Fitting a minibinder to a leucine-rich repeat surface

A surface that mixes aromatic rings with charged side chains poses an awkward chemical problem. A binder gains by covering the rings, but covering the neighbouring charges strips away their water, which is costly unless they find new partners. The target here, a leucine-rich repeat domain-containing protein from Bacteroidota, spreads such a mixture across its strands and adjoining loops.

The target sequence is: MKLKGVDKNFWWNFGHITDSRQIPTELLGFTSIDSEIDDEYLAILFSAVKTIGSIYLKETQITDEGVKSLSSVGQLRHLTVMKHPGISRESLPYLNQLTDLEYLDVWRTGIILEDLRELSQLQKLKELYVSATKADEDGNYAEMEREKILEHVIELEDLFPGCAVYVDFDRY

The starting minibinder, 76 residues long, is: NNDGLLPPVLPAALDAFLVLVNKVYAAPAANRPALKKKLLGMIDDMEALVDPDSEREDSKEMRRELAFFRRAVEEH

All structures and binding outcomes here are computational predictions, and none comes from an assay.

In the starting model, the binder's first helix lies against the target's L28 to I33 stretch. Its third helix crosses the target's Y56, Y103 and F169 and meets charged target residues including K58, K83 and D105. Each design is made from the current lead, meaning the best design so far, and compared with it.

What does R64->A do in the binder's third helix? It is predicted to be neutral. The arginine forms a salt bridge with the target's D105 and rests against its Y129 and F169, whereas alanine reaches only F169. Elsewhere, binder K60 pairs with target D170, while binder E55 comes near that same acid. The new pairing may offset some of the loss. The starting design remains the current lead.

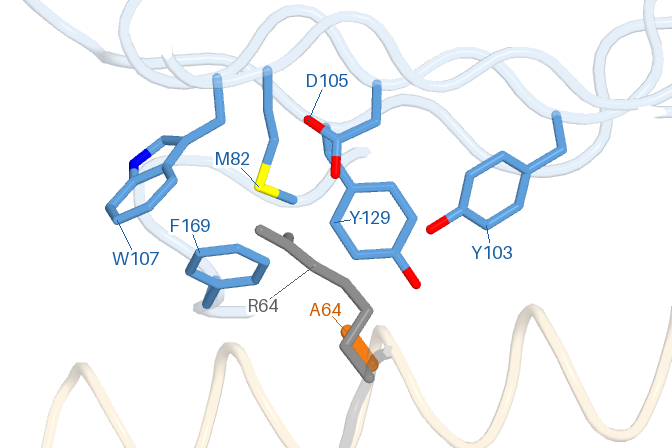
The R64->A mutation, with the old side chain in gray, the new one in orange, and target residues including D105, Y129 and F169 in blue. In every panel, a dashed line is a polar contact in that particular model; the description keeps to bonds found in a majority of the models.

How does R64->Q compare? Predicted binding is again about the same, and the mutation is not kept. Glutamine gives up the salt bridge to target D105, but it is long enough to touch the target's Y129 and F169, and its amide hydrogen bonds to Y103. Binder K60 and E55 approach target D170 as they do in the alanine design.

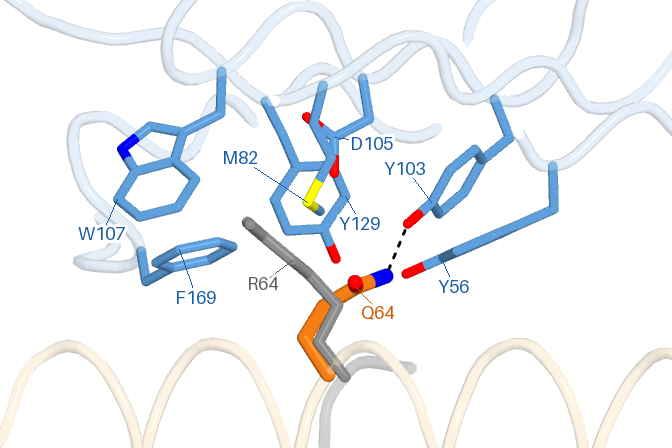
R64->Q among target residues Y103, D105, Y129 and F169.

What about E75->N, near the end of the third helix? This mutation is predicted to be neutral, leaving the current lead in place. The glutamate's salt bridge with target R77 disappears, and the shorter, uncharged asparagine finds no lasting partner. A charge pair at the edge of an interface often adds little because water competes for both partners, which may be the case here.

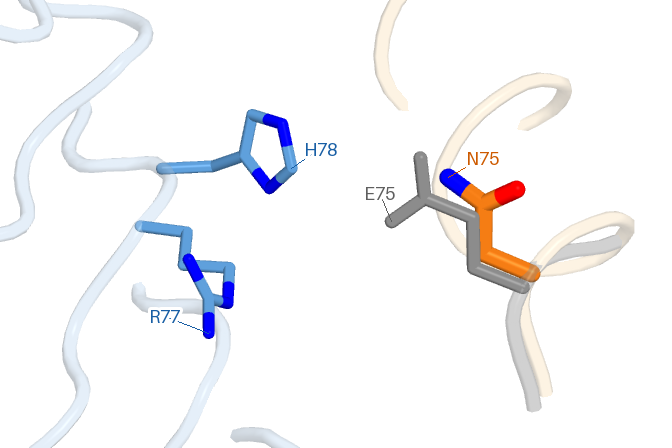
E75->N beside target residues R77 and H78.

What happens with A72->R, about one turn earlier? The design is a better predicted binder and becomes the current lead. Alanine only grazes target S54, while arginine reaches over to lie against target H78. Other contacts appear too: binder V21 meets target T31, binder K60 pairs with target D170, and binder R64 hydrogen bonds to target Y56. The longer side chain plausibly covers surface that alanine leaves unused, and it may help both helices settle.

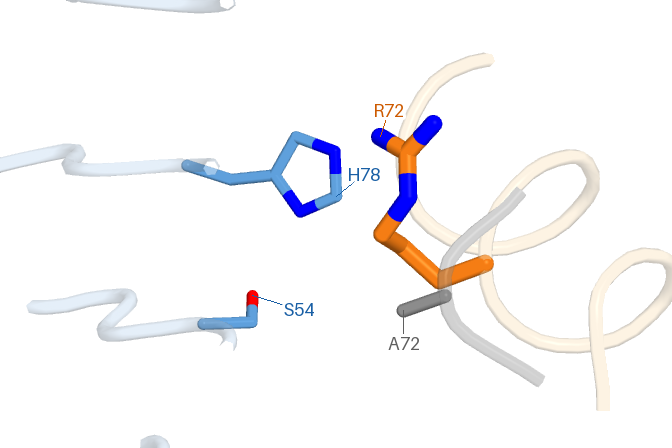
A72->R with target residues S54 and H78.

With R72 carried forward in the binder, how does R64->F fare? The prediction is neutral, so arginine stays. In the current lead it hydrogen bonds to the target's Y56 and Y103 and pairs with D105. Phenylalanine can do none of this, but it keeps contact with target Y129 and F169 and adds Y166, while binder R72 gains a hydrogen bond to target H78. The gains and losses seem roughly to cancel.

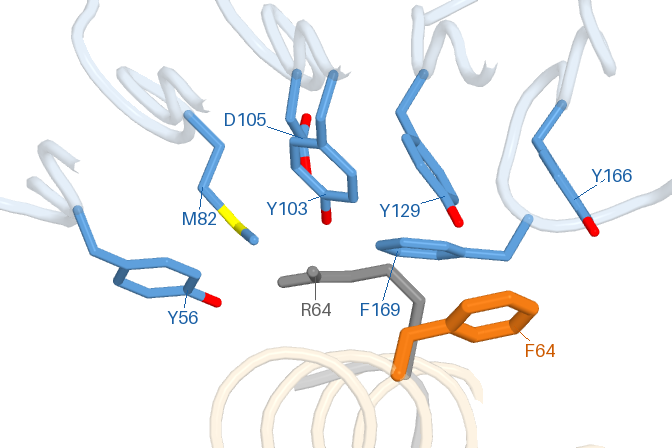
R64->F near target residues Y56, D105, Y129, Y166 and F169.

What do E61->K and E65->W do together in the third helix? They are predicted to be strongly deleterious, and both are dropped. In the current lead, binder E61 forms salt bridges with target K58 and K83, while binder E65 pairs with K58 and hydrogen bonds to target Y56. The mutated binder cannot be placed reliably on the target, so its new contacts are unknown. A lysine facing other lysines would be expected to repel them, and tryptophan may be too bulky, but the damage cannot be assigned to either mutation alone.

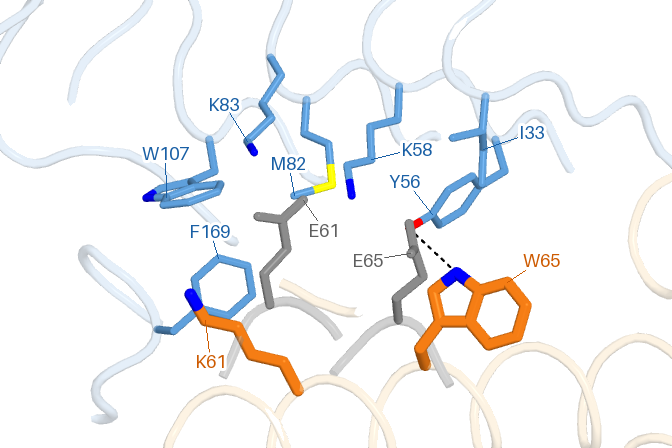
E61->K and E65->W with target residues Y56, K58, M82 and K83.

What follows from L14->A in the first helix combined with K60->G in the third? Predicted binding hardly changes, and the current lead stands. The leucine only brushes target I33, and the lysine touches target F169 and pairs with D170. Neither replacement holds a steady contact. Binder L18 also loses target T31, and binder E61 loses target W107 and F169. New hydrogen bonds may compensate, linking the backbones of binder Y25 and target L28, and joining binder R72 to target H78.

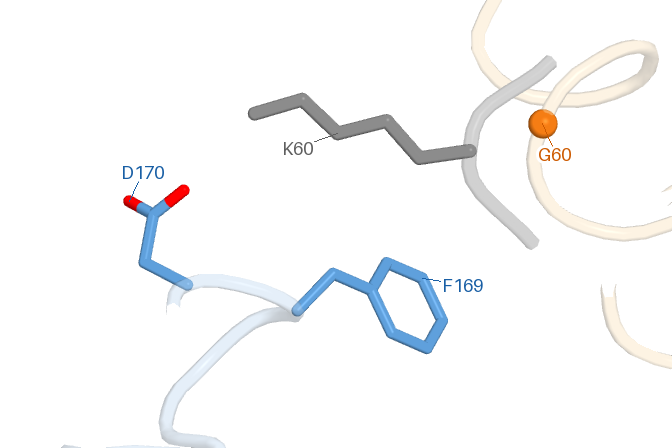
K60->G beside target residues F169 and D170.

How does R64->Q behave now that the binder carries R72? It is predicted to be neutral here as well and is not adopted. Glutamine retains the hydrogen bond to target Y103 and the contacts with Y129 and F169, but lets go of Y56 and D105. This supports the idea that the arginine's charge brings little net benefit.

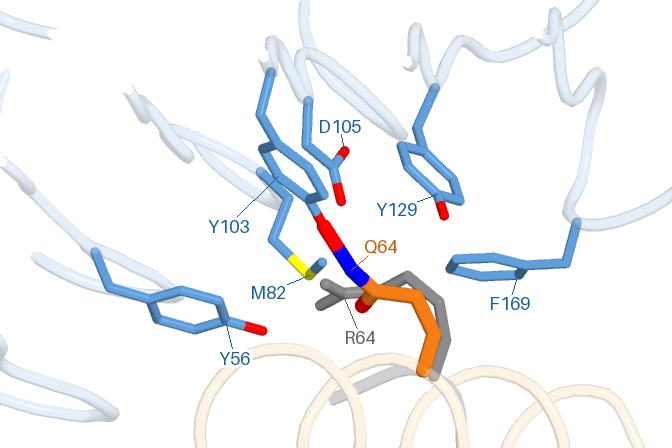
R64->Q with target residues Y56, Y103, D105, Y129 and F169.

And R64->W? This design is a poorer predicted binder and is set aside. Tryptophan hydrogen bonds to target Y103, keeps Y129 and F169, and adds W107, while the backbones of binder Y25 and target L28 gain a hydrogen bond. It loses target Y56, however, and presses against D105 without balancing its charge. Losing the salt bridge is unlikely to be the whole cause, since alanine, glutamine and phenylalanine are all tolerated. More likely, the large ring crowds the site or screens the aspartate from water.

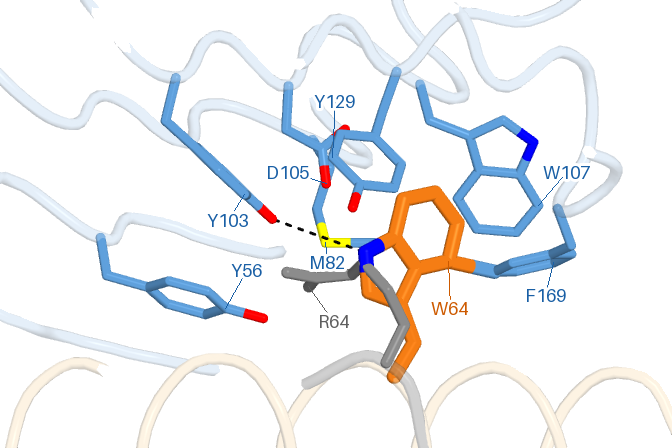
R64->W among target residues Y103, D105, W107, Y129 and F169.

What does L18->V do in the first helix? It is predicted to be beneficial, and this design takes over as the current lead. Valine touches the same target residues as leucine, T31 and I33. Nearby, binder L14 now rests against I33, while binder V21 loses its contact with T31. The shorter side chain may let the helix sit more comfortably on this strand, though such similar contacts leave the cause uncertain.

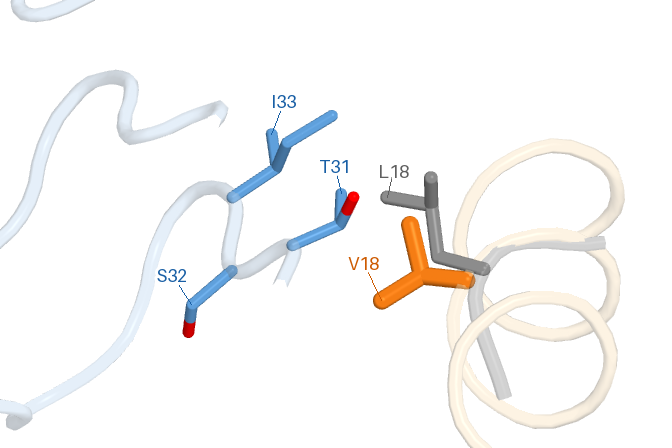
L18->V against target residues T31, S32 and I33.

What comes of pairing V24->F in the first helix with R64->Q? The result is a better predicted binder, so both mutations join V18 and R72 in the current lead. Phenylalanine, like the valine before it, only skims target L28. Glutamine trades the salt bridge with target D105 for a hydrogen bond to Y103 while staying against Y129 and F169, and binder R72 gains a hydrogen bond to target H78. Glutamine alone is neutral in earlier designs, but neither mutation is tested alone alongside V18. The credit goes to the pair, and the contacts offer no clear explanation.

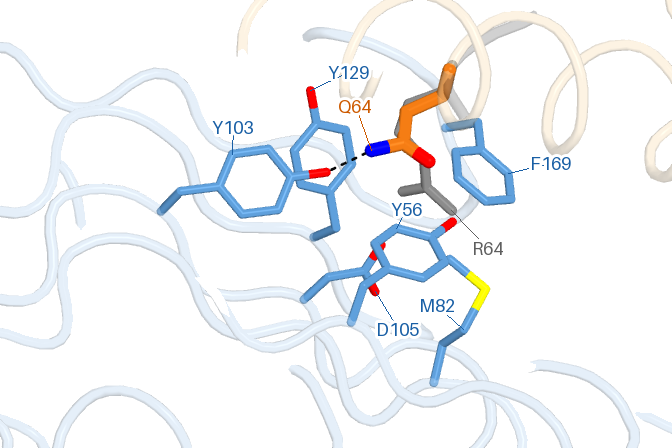
R64->Q surrounded by target residues M82, Y103, D105, Y129 and F169.

How does the binder respond to E61->I with E65->L? The combination is predicted to be neutral, and the glutamates stay. The salt bridges to target K58 and K83 vanish, as does the hydrogen bond to Y56. Instead, isoleucine lies against the target's K58, M82, W107 and F169, and leucine against Y56. Binder Q64 gains a hydrogen bond to target D105. Binder K60 loses its pairing with target D170, but binder E55 and E57 also move clear of the target's like-charged D170 and D168. Nonpolar contact and reduced repulsion apparently make up for the missing charge pairs.

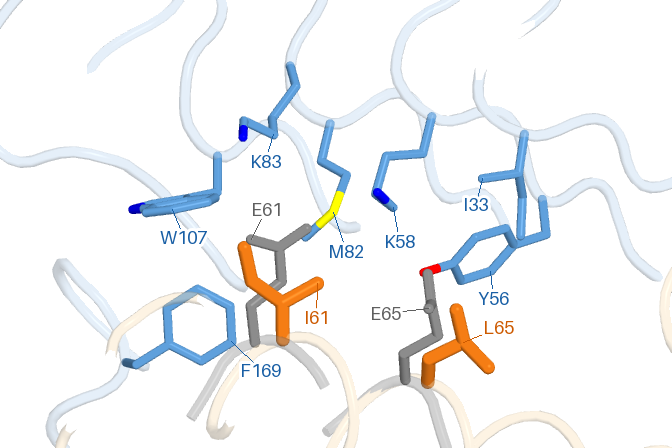
E61->I and E65->L with target residues Y56, K58, M82, K83, W107 and F169.

What is the effect of A12->E in the first helix? Predicted binding is essentially unchanged, and so the current lead is kept. Neither alanine nor glutamate makes lasting contact with the target, so the added charge presumably just sits in water.

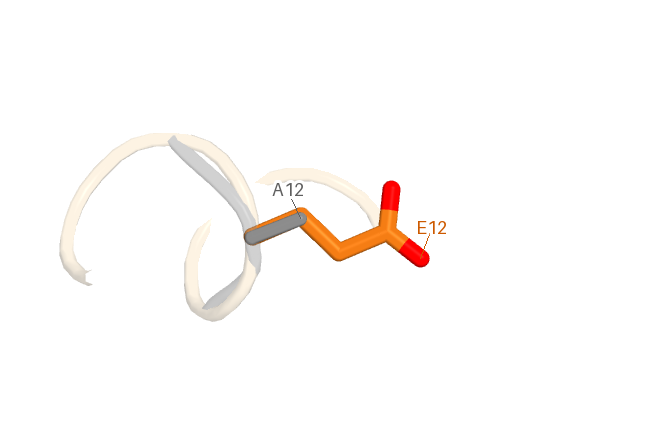
A12->E, with no target residue near enough to be drawn.

What if Y25->N in the first helix accompanies Q64->R? Together they are predicted to be neutral, and neither is carried forward. Asparagine preserves the backbone hydrogen bond with target L28, which needs no particular side chain, and still touches L28 and G29, but lacks the tyrosine's contact with F30. Arginine keeps the glutamine's partners and adds a salt bridge to target D105 and a hydrogen bond to Y56. The effects could be cancelling, or both could be small.

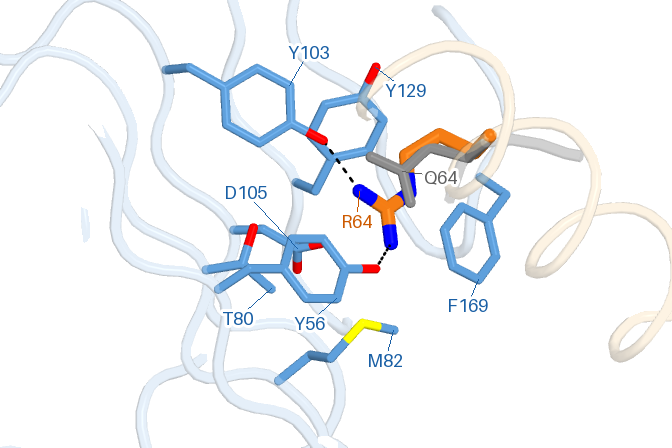
Q64->R near target residues Y56, Y103, D105, Y129 and F169.

How does E61->Q fare on its own? The design is neither a better nor a poorer predicted binder, and the current lead holds. Glutamine replaces the salt bridges to target K58 and K83 with a hydrogen bond to K58, and keeps the contacts with M82, W107 and F169. It also removes a negative charge from beside target E59, while binder Q64 gains a hydrogen bond to target Y129. Relief from repulsion may balance the lost attraction.

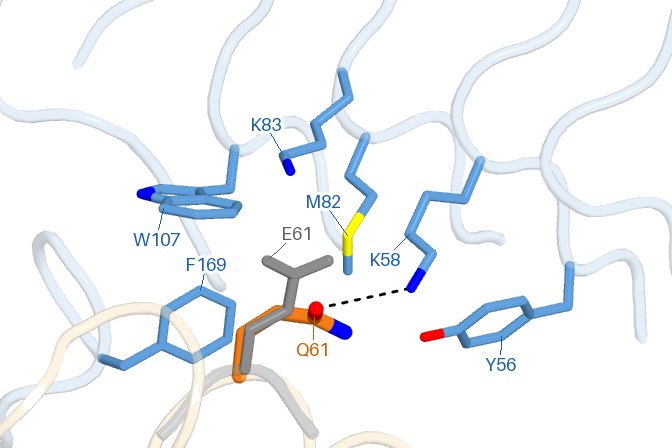
E61->Q among target residues K58, M82, K83, W107 and F169.

The best design overall carries L18->V, V24->F, R64->Q and A72->R. It is a far better predicted binder than the start, and its interface is modelled with confidence.

Its sequence is: NNDGLLPPVLPAALDAFVVLVNKFYAAPAANRPALKKKLLGMIDDMEALVDPDSEREDSKEMRQELAFFRRRVEEH

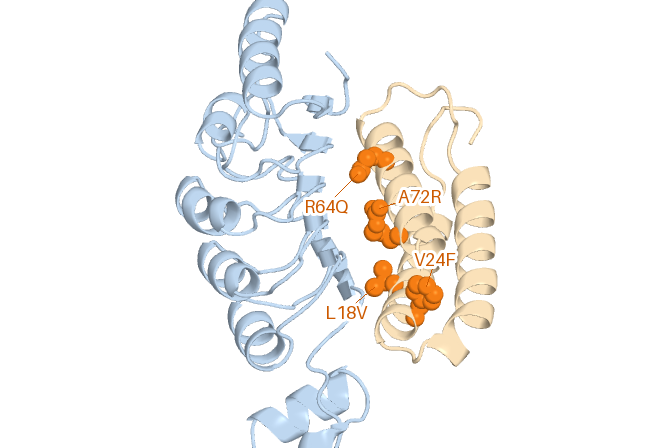
The whole final complex, with the target in pale blue, the binder in pale orange, and side chains that differ from the start as orange spheres.

The predictions favor a binder that covers both the target's L28 to I33 stretch and its aromatic strands. On the binder's first helix, that means a compact valine at 18, with N22 and Y25 hydrogen bonding to the target's backbone. On the third, it means an arginine at 72 that reaches target H78. Binder F68 and F69 cover target Y56, and binder E57 and R71 pair with target R108 and E127, although these positions, like N22, are never varied.

Binder position 64 accepts small, polar or moderately sized aromatic side chains, with glutamine favored in combination with F24. Binder positions 61 and 65 suit glutamates facing the target's lysines, yet glutamine at 61, or isoleucine and leucine together, is predicted to serve about as well. The predictions argue against tryptophan at 64 and, most strongly, against lysine at 61 combined with tryptophan at 65.